Binder design against ATP synthase subunit delta

The target is ATP synthase subunit delta from Saprospiraceae, possibly a single domain of it.

Target sequence: MSVSQVASRYAKSLLDLAIEQGKTEVVKGDMANFKEALKSRDLYLLLKSPIIYPTKKISALKAVFEGKLDSLTMSFFELTIRKGREPLLVDIADEFNLQYNEHFNIALVKVTSATALDQTTTDQILSKVKELIGTDKTIQLDTHIDAAIIGGFIIQFGDNLYDSSVVYQLAKLKQSFSHNS

Starting binder sequence: METLEELFDKAFELLSEIDDEDKDFLSVIRIFVAIDYNYYDGDYTEEEAYNALLSLLEALEEIKEKNQ

Structure prediction before any mutation:
Amino acid sequence: MSVSQVASRYAKSLLDLAIEQGKTEVVKGDMANFKEALKSRDLYLLLKSPIIYPTKKISALKAVFEGKLDSLTMSFFELTIRKGREPLLVDIADEFNLQYNEHFNIALVKVTSATALDQTTTDQILSKVKELIGTDKTIQLDTHIDAAIIGGFIIQFGDNLYDSSVVYQLAKLKQSFSHNS
Amino acid sequence: METLEELFDKAFELLSEIDDEDKDFLSVIRIFVAIDYNYYDGDYTEEEAYNALLSLLEALEEIKEKNQ
């Protein structure tokens, strides 16, 4: 099993546990706080060290994070250290975030519009995005302005592209005339 | 007669012996952390945690025997 697959399995265990205990947002925040703390070279090198005993790594982690991480997160980290997988803790945190987004149907959607969005236009875009991708997804819009599309919207998510722009419709019309000649 | 802390320590030891690529590893880790969390920060009484740990220890011994 690859290192990436091991990290994915640990992250899935933590995510399933957090969901069952109603602690998902707390654990997500703990993953972010842990990754920020690892920017400290001393903590990073401690966790990477092949010489330091697991019990000493656990004690150091508790001293750094006492009262700052939830006990659910701390217990999981202790187990990870006892299994010798503490070098993967950053990868586990990254996999947790990916699986969190997938589980909660968070769709990252890029929207290109011809003009700056006002509330009426934003509501039209959200309604259209909801029609295109499904009713139960949480939509996070990443908006861009490109006057060259003249009007309408270009909506992109994953491998899907939905182009309702005026420039696209004009291009299709021009192509139709070429085939008729 | 083992104390609750001794049962937690025994469960940690058995978990360290199970290959984390074993198909049941995910489940036993999740169950262990659930027991630990619910006892220290949740609604488990000492008796509930003790009985849950005994059940987990039985499952851990079964996994260990299967892997021999």

All structures and binding changes here are computed predictions, not laboratory measurements.

Trial 1. In the binder's first helix, S16 makes a backbone hydrogen bond to target K83. In its second helix, L26 lies against target R9 and S13, and V33 against L17 and L72. Is the binder predicted to be worse after S16L + L26V + V33L?

Result: No, it is predicted to bind far better. L16 keeps the backbone bond and adds packing against target R82 and K83. V26 touches target R9, K12 and S13, while L33 sits among L17, S75, F76 and L79. Fuller nonpolar packing probably helps, though no single swap can be credited. This variant becomes the parent sequence, the best design so far, on which further swaps are made.

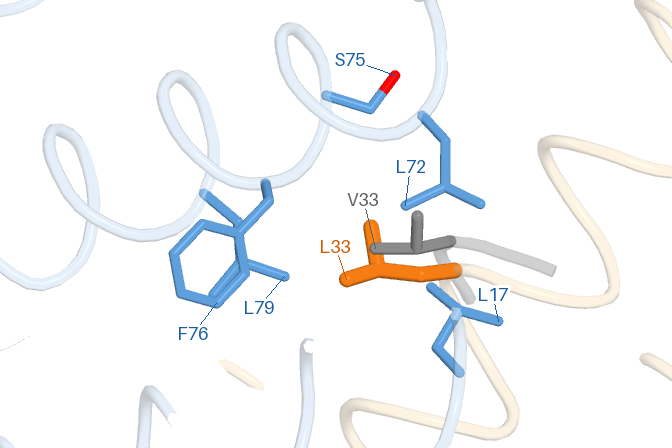
V33L near target L17, L72, S75, F76 and L79, with the old side chain gray, the new one orange and target residues blue. Each close-up shows one of several predicted models, with close polar atoms joined by dashes; some don't hold up in repeat predictions, and the text doesn't count them.

Trial 2. Binder L16 rests on target R82 and K83. In the loop after it, E21 grazes target V6 and R9, and D22 has a backbone hydrogen bond to R9. How does L16F + E21I + D22E look for predicted binding?

Result: Very poor; it deteriorates sharply. The binder shifts, none of the new residues holds a steady contact, and binder I18 and D20 lose their backbone bonds to target K83 and R9. The swaps may unseat the loop, but their effects cannot be separated. The parent sequence stays.

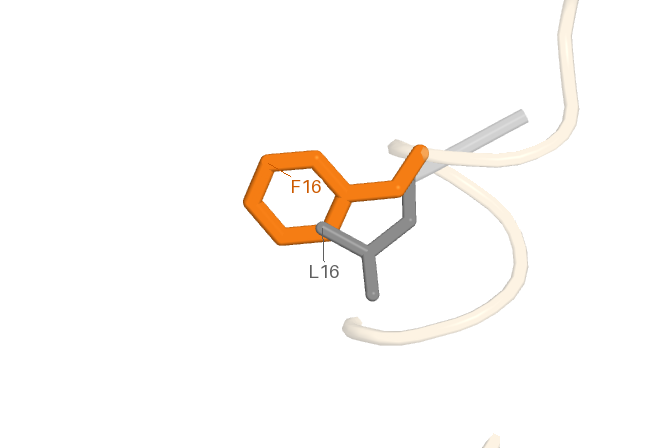
L16F, with the old binder laid onto the new pose and no target residue close enough to draw.

Trial 3. N38, in the binder's second helix, hydrogen-bonds to target Q21. What is the expected affinity change for the N38S variant?

Result: A large decrease. S38 has no lasting contact with the target. Serine can also form hydrogen bonds, but is probably too short to reach Q21. N38 is retained.

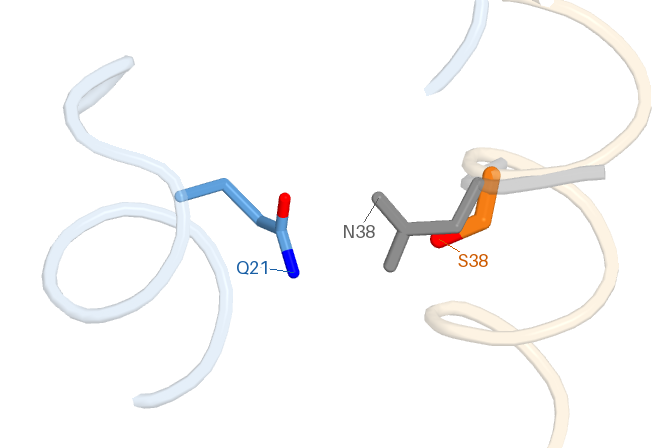
N38S beside target Q21.

Trial 4. Binder loop residue D20 hydrogen-bonds to target R9 and Y10 and forms a salt bridge with R85, while E21 brushes V6 and R9. Binder Y37, in the second helix, lies against target Q21, K23 and L72 and hydrogen-bonds to K23. Is D20N + E21A + Y37F likely to strengthen binding in the model?

Result: No, it probably weakens it greatly. The model cannot place this binder reliably, so there are no new contacts to read. Losing the charge that pairs with target R85 is one possible cause among several. The swaps are dropped.

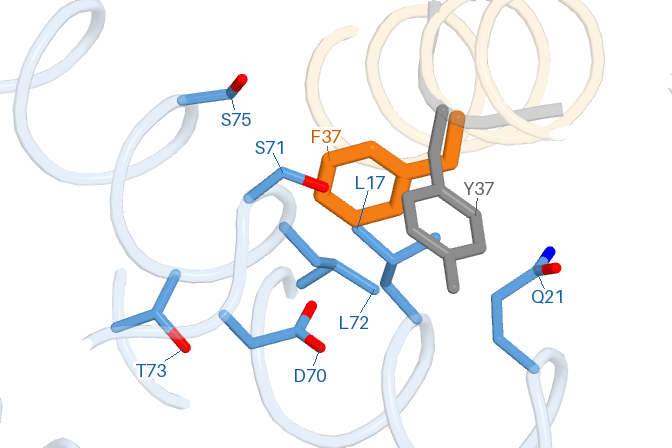
Y37F, with the variant laid onto the earlier pose, near target residues including L17, Q21, S71 and L72.

Trial 5. Binder Y37, with its ring against target Q21, K23 and L72 and its hydrogen bond to K23, is now changed alone. Does Y37F give a worse predicted binder than the parent sequence?

Result: Yes, it is predicted to bind worse. F37 keeps the packing but lacks the hydroxyl and the bond to K23, and neighboring binder N38 lets go of target Q21. The hydroxyl seems to secure this end of the helix, so Y37 stays. The drop is smaller than in trial 4, suggesting that the loop swaps contributed there.

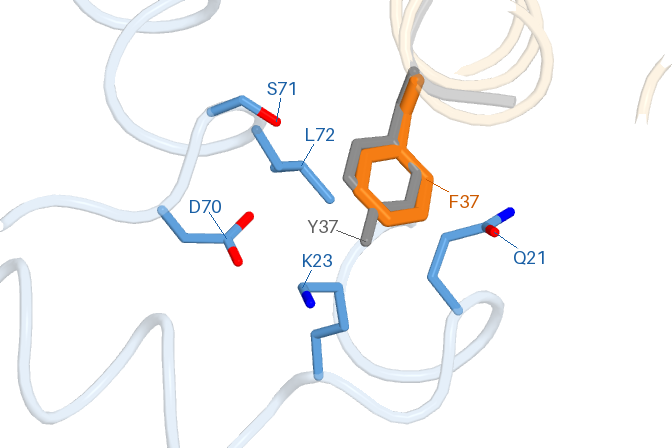
Y37F near target Q21, K23, D70, S71 and L72.

Trial 6. The side chain of binder L16 lies along target R82 and K83. How does L16W look for binding in the model?

Result: Poor; predicted binding deteriorates. W16 still touches R82 and keeps the backbone bond to K83, but no longer packs against K83. A broad, rigid ring apparently fits these long side chains less well than leucine does. The parent sequence is unchanged.

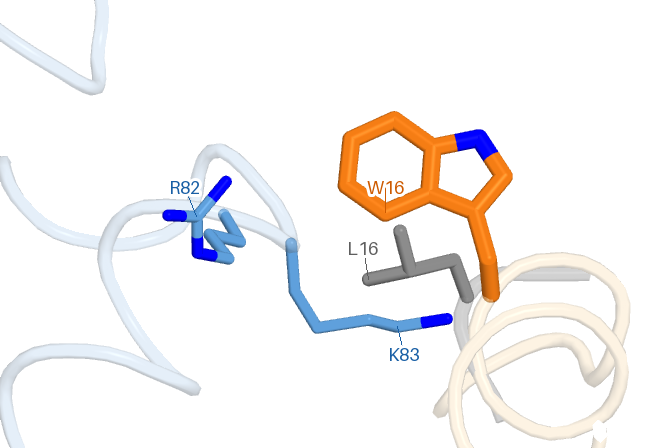
L16W beside target R82 and K83.

Trial 7. Binder L33 nestles among target L17, S75, F76 and L79. What is the expected affinity change for L33N?

Result: A large decrease. No dependable binding arrangement emerges. Asparagine is close to leucine in size, but burying its polar amide against this mostly hydrophobic patch would probably be costly. L33 stays.

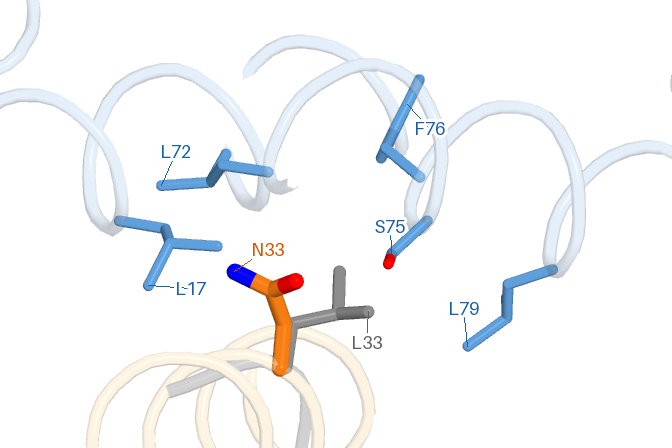
L33N, with the variant laid onto the earlier pose, near target L17, L72, S75, F76 and L79.

Trial 8. Binder L16 offers both a backbone bond to target K83 and side-chain packing against R82 and K83. Is L16A likely to strengthen predicted binding?

Result: No, it probably weakens it a great deal. A16 keeps only the backbone bond, and the distant link from binder N38 to target Q21 also disappears. With tryptophan faring worse too, this position seems to need leucine's reach without much extra bulk. L16 is kept.

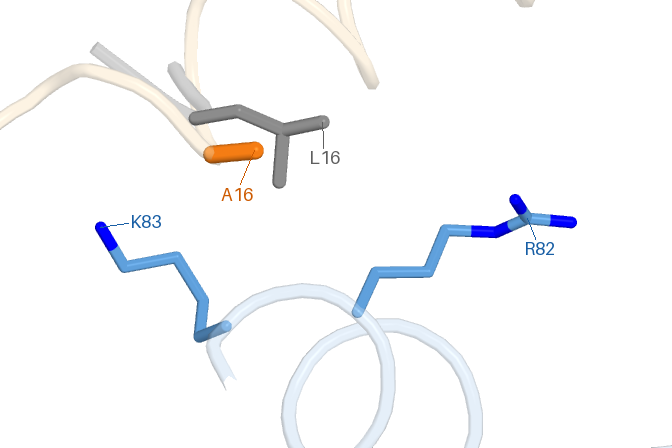
L16A beside target R82 and K83.

Trial 9. F12, in the binder's first helix, rests against target L79 and R82. Is the binder expected to be worse after F12E?

Result: No, it is predicted to bind better. E12 gives up the ring's packing and forms a salt bridge with R82. Pairing with the arginine's positive charge appears to be worth more than covering it with a hydrophobic group. F12E joins the parent sequence.

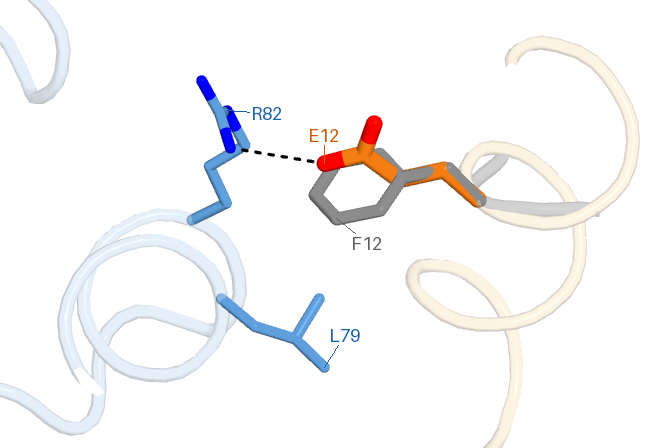
F12E near target L79 and R82.

Trial 10. In the current parent sequence, binder loop residue E21 touches target M1 and hydrogen-bonds to its backbone. How does E21D look for predicted binding?

Result: Unremarkable, with binding about the same. The shorter D21 still touches M1 but loses the hydrogen bond, while binder D20 gains contact with target V6, and binder F25 with target R9. These changes may offset one another, or the bond may count for little. E21 remains.

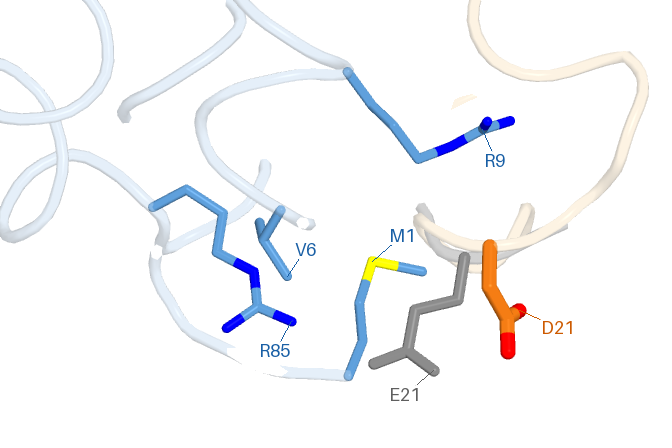
E21D near target M1, V6, R9 and R85.

Trial 11. Y40, in the binder's second helix, has no persistent contact with the target. What affinity change is expected for Y40K?

Result: None to speak of. K40 does not engage the target either, which probably explains why so different a side chain goes unnoticed. The swap is not carried forward.

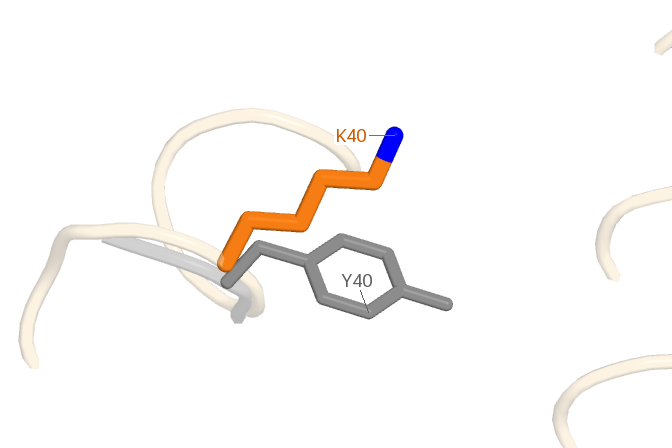
Y40K, with no target residue close enough to draw.

Trial 12. F25, early in the binder's second helix, lies against target Y10 and K83. Is F25R likely to strengthen binding in the model?

Result: No, it is probably neutral. The binder adopts a different pose, in which R25 forms a salt bridge with target D16 and touches the like-charged K12. Attraction and repulsion may partly cancel, but the changed pose means this does not show that arginine can fill the ring's old place. F25 stays.

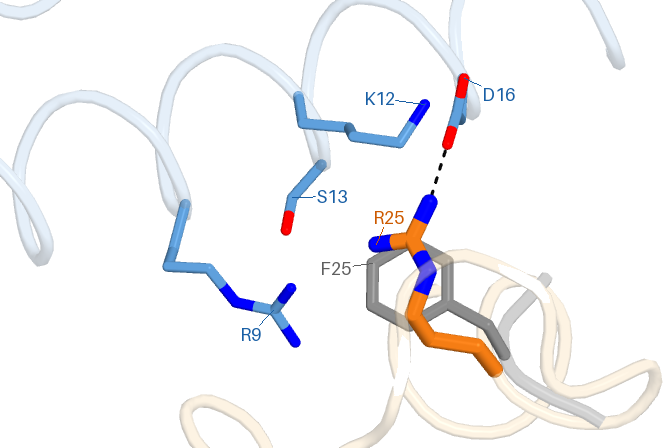
F25R, with the old binder laid onto the new pose, near target R9, K12, S13 and D16.

Trial 13. L15, in the binder's first helix, only grazes target K83. In the second helix, I29 contacts target S13 and L79, and A34 lightly meets L17 and Q21. Does L15E + I29K + A34R make a worse predicted binder?

Result: Yes, it is predicted to bind far worse. The model finds no convincing placement. Each swap replaces a nonpolar side chain with a charged one, which could disturb the interface or the binder's own fold, and none can be singled out. All are discarded.

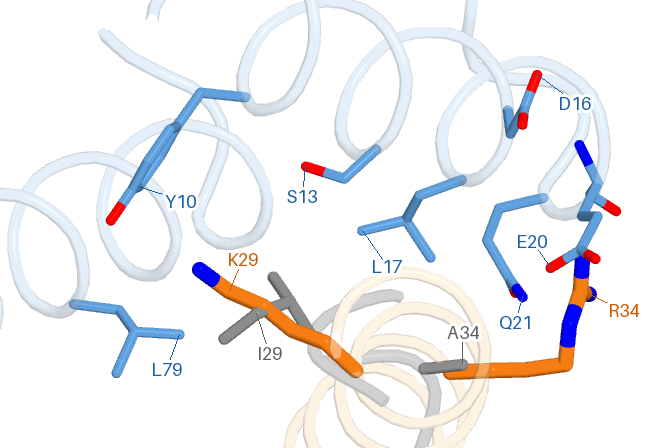
I29K + A34R, with the variant laid onto the earlier pose, near target residues including S13, L17, Q21 and L79.

Trial 14. Binder I29 sits against target S13 and L79. How does I29Y look for predicted binding?

Result: Promising: it improves. Y29 keeps those contacts, extends to target Y10 and F76, and hydrogen-bonds to T80, including its backbone. Binder E12 also gains packing on target R82, and binder F32 on target L79. The ring likely fills space that isoleucine left open, while its hydroxyl finds a polar partner. I29Y enters the parent sequence.

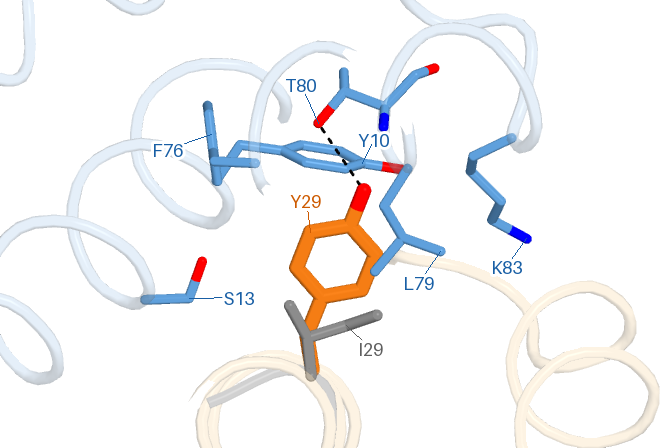
I29Y among target Y10, S13, F76, L79, T80 and K83.

Trial 15. Binder E12 touches target L79 and forms a salt bridge with R82, L16 lies along R82 and K83, and E21 hydrogen-bonds to the backbone of M1. What is the expected affinity change for E12M + L16V + E21K?

Result: A decrease. M12 packs against the same residues without the salt bridge, V16 keeps only its backbone bond, and K21 touches target M1 and V6 with no hydrogen bond. Binder L33 and N38 also lose hold of target L17 and Q21, respectively. The losses at positions 12 and 16 echo earlier trials, though the blame cannot be divided. The parent sequence stands.

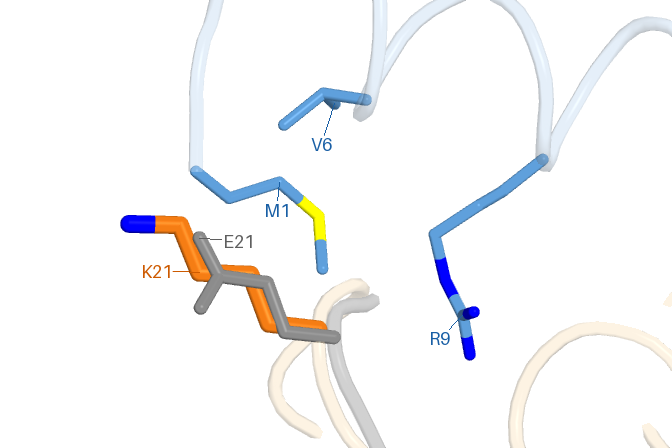
E21K near target M1, V6 and R9.

The best design is the one from trial 14, carrying F12E + S16L + L26V + I29Y + V33L. It has a confidently modelled interface and is predicted to bind far better than the starting binder.

Final binder sequence: METLEELFDKAEELLLEIDDEDKDFVSVYRIFLAIDYNYYDGDYTEEEAYNALLSLLEALEEIKEKNQ

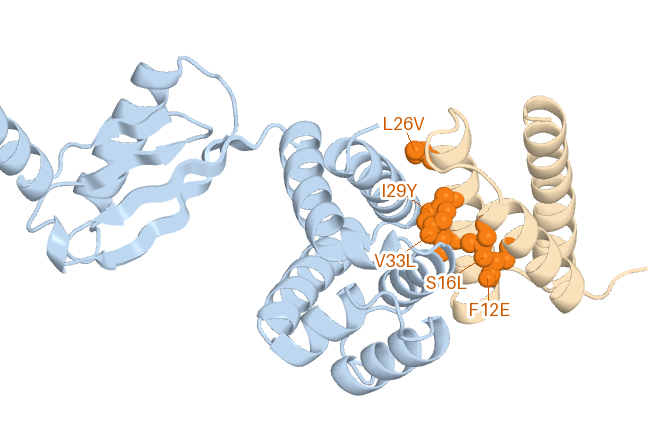
The whole final complex, with the target pale blue, the binder pale orange and side chains that differ from the start as orange spheres.

Against this target, the predictions favor a binder helix that covers the hydrophobic patch of target L17, F76 and L79, with leucine at binder position 33 and a tyrosine at 29 that also reaches target T80. Further along, they favor binder Y37 with its hydroxyl and N38 with its full length, bonding to target K23 and Q21. Beside target R82 and K83, they prefer glutamate at binder position 12 and leucine at 16. Binder D20, paired with target R85, seems worth preserving, although it is never changed alone.

Binder position 40 tolerates lysine, and 21 aspartate, with no predicted gain. The predictions argue against a polar side chain such as asparagine at 33, a very small or very bulky one at 16, removing the hydrogen bonds at 37 and 38, and introducing charges together at 15, 29 and 34.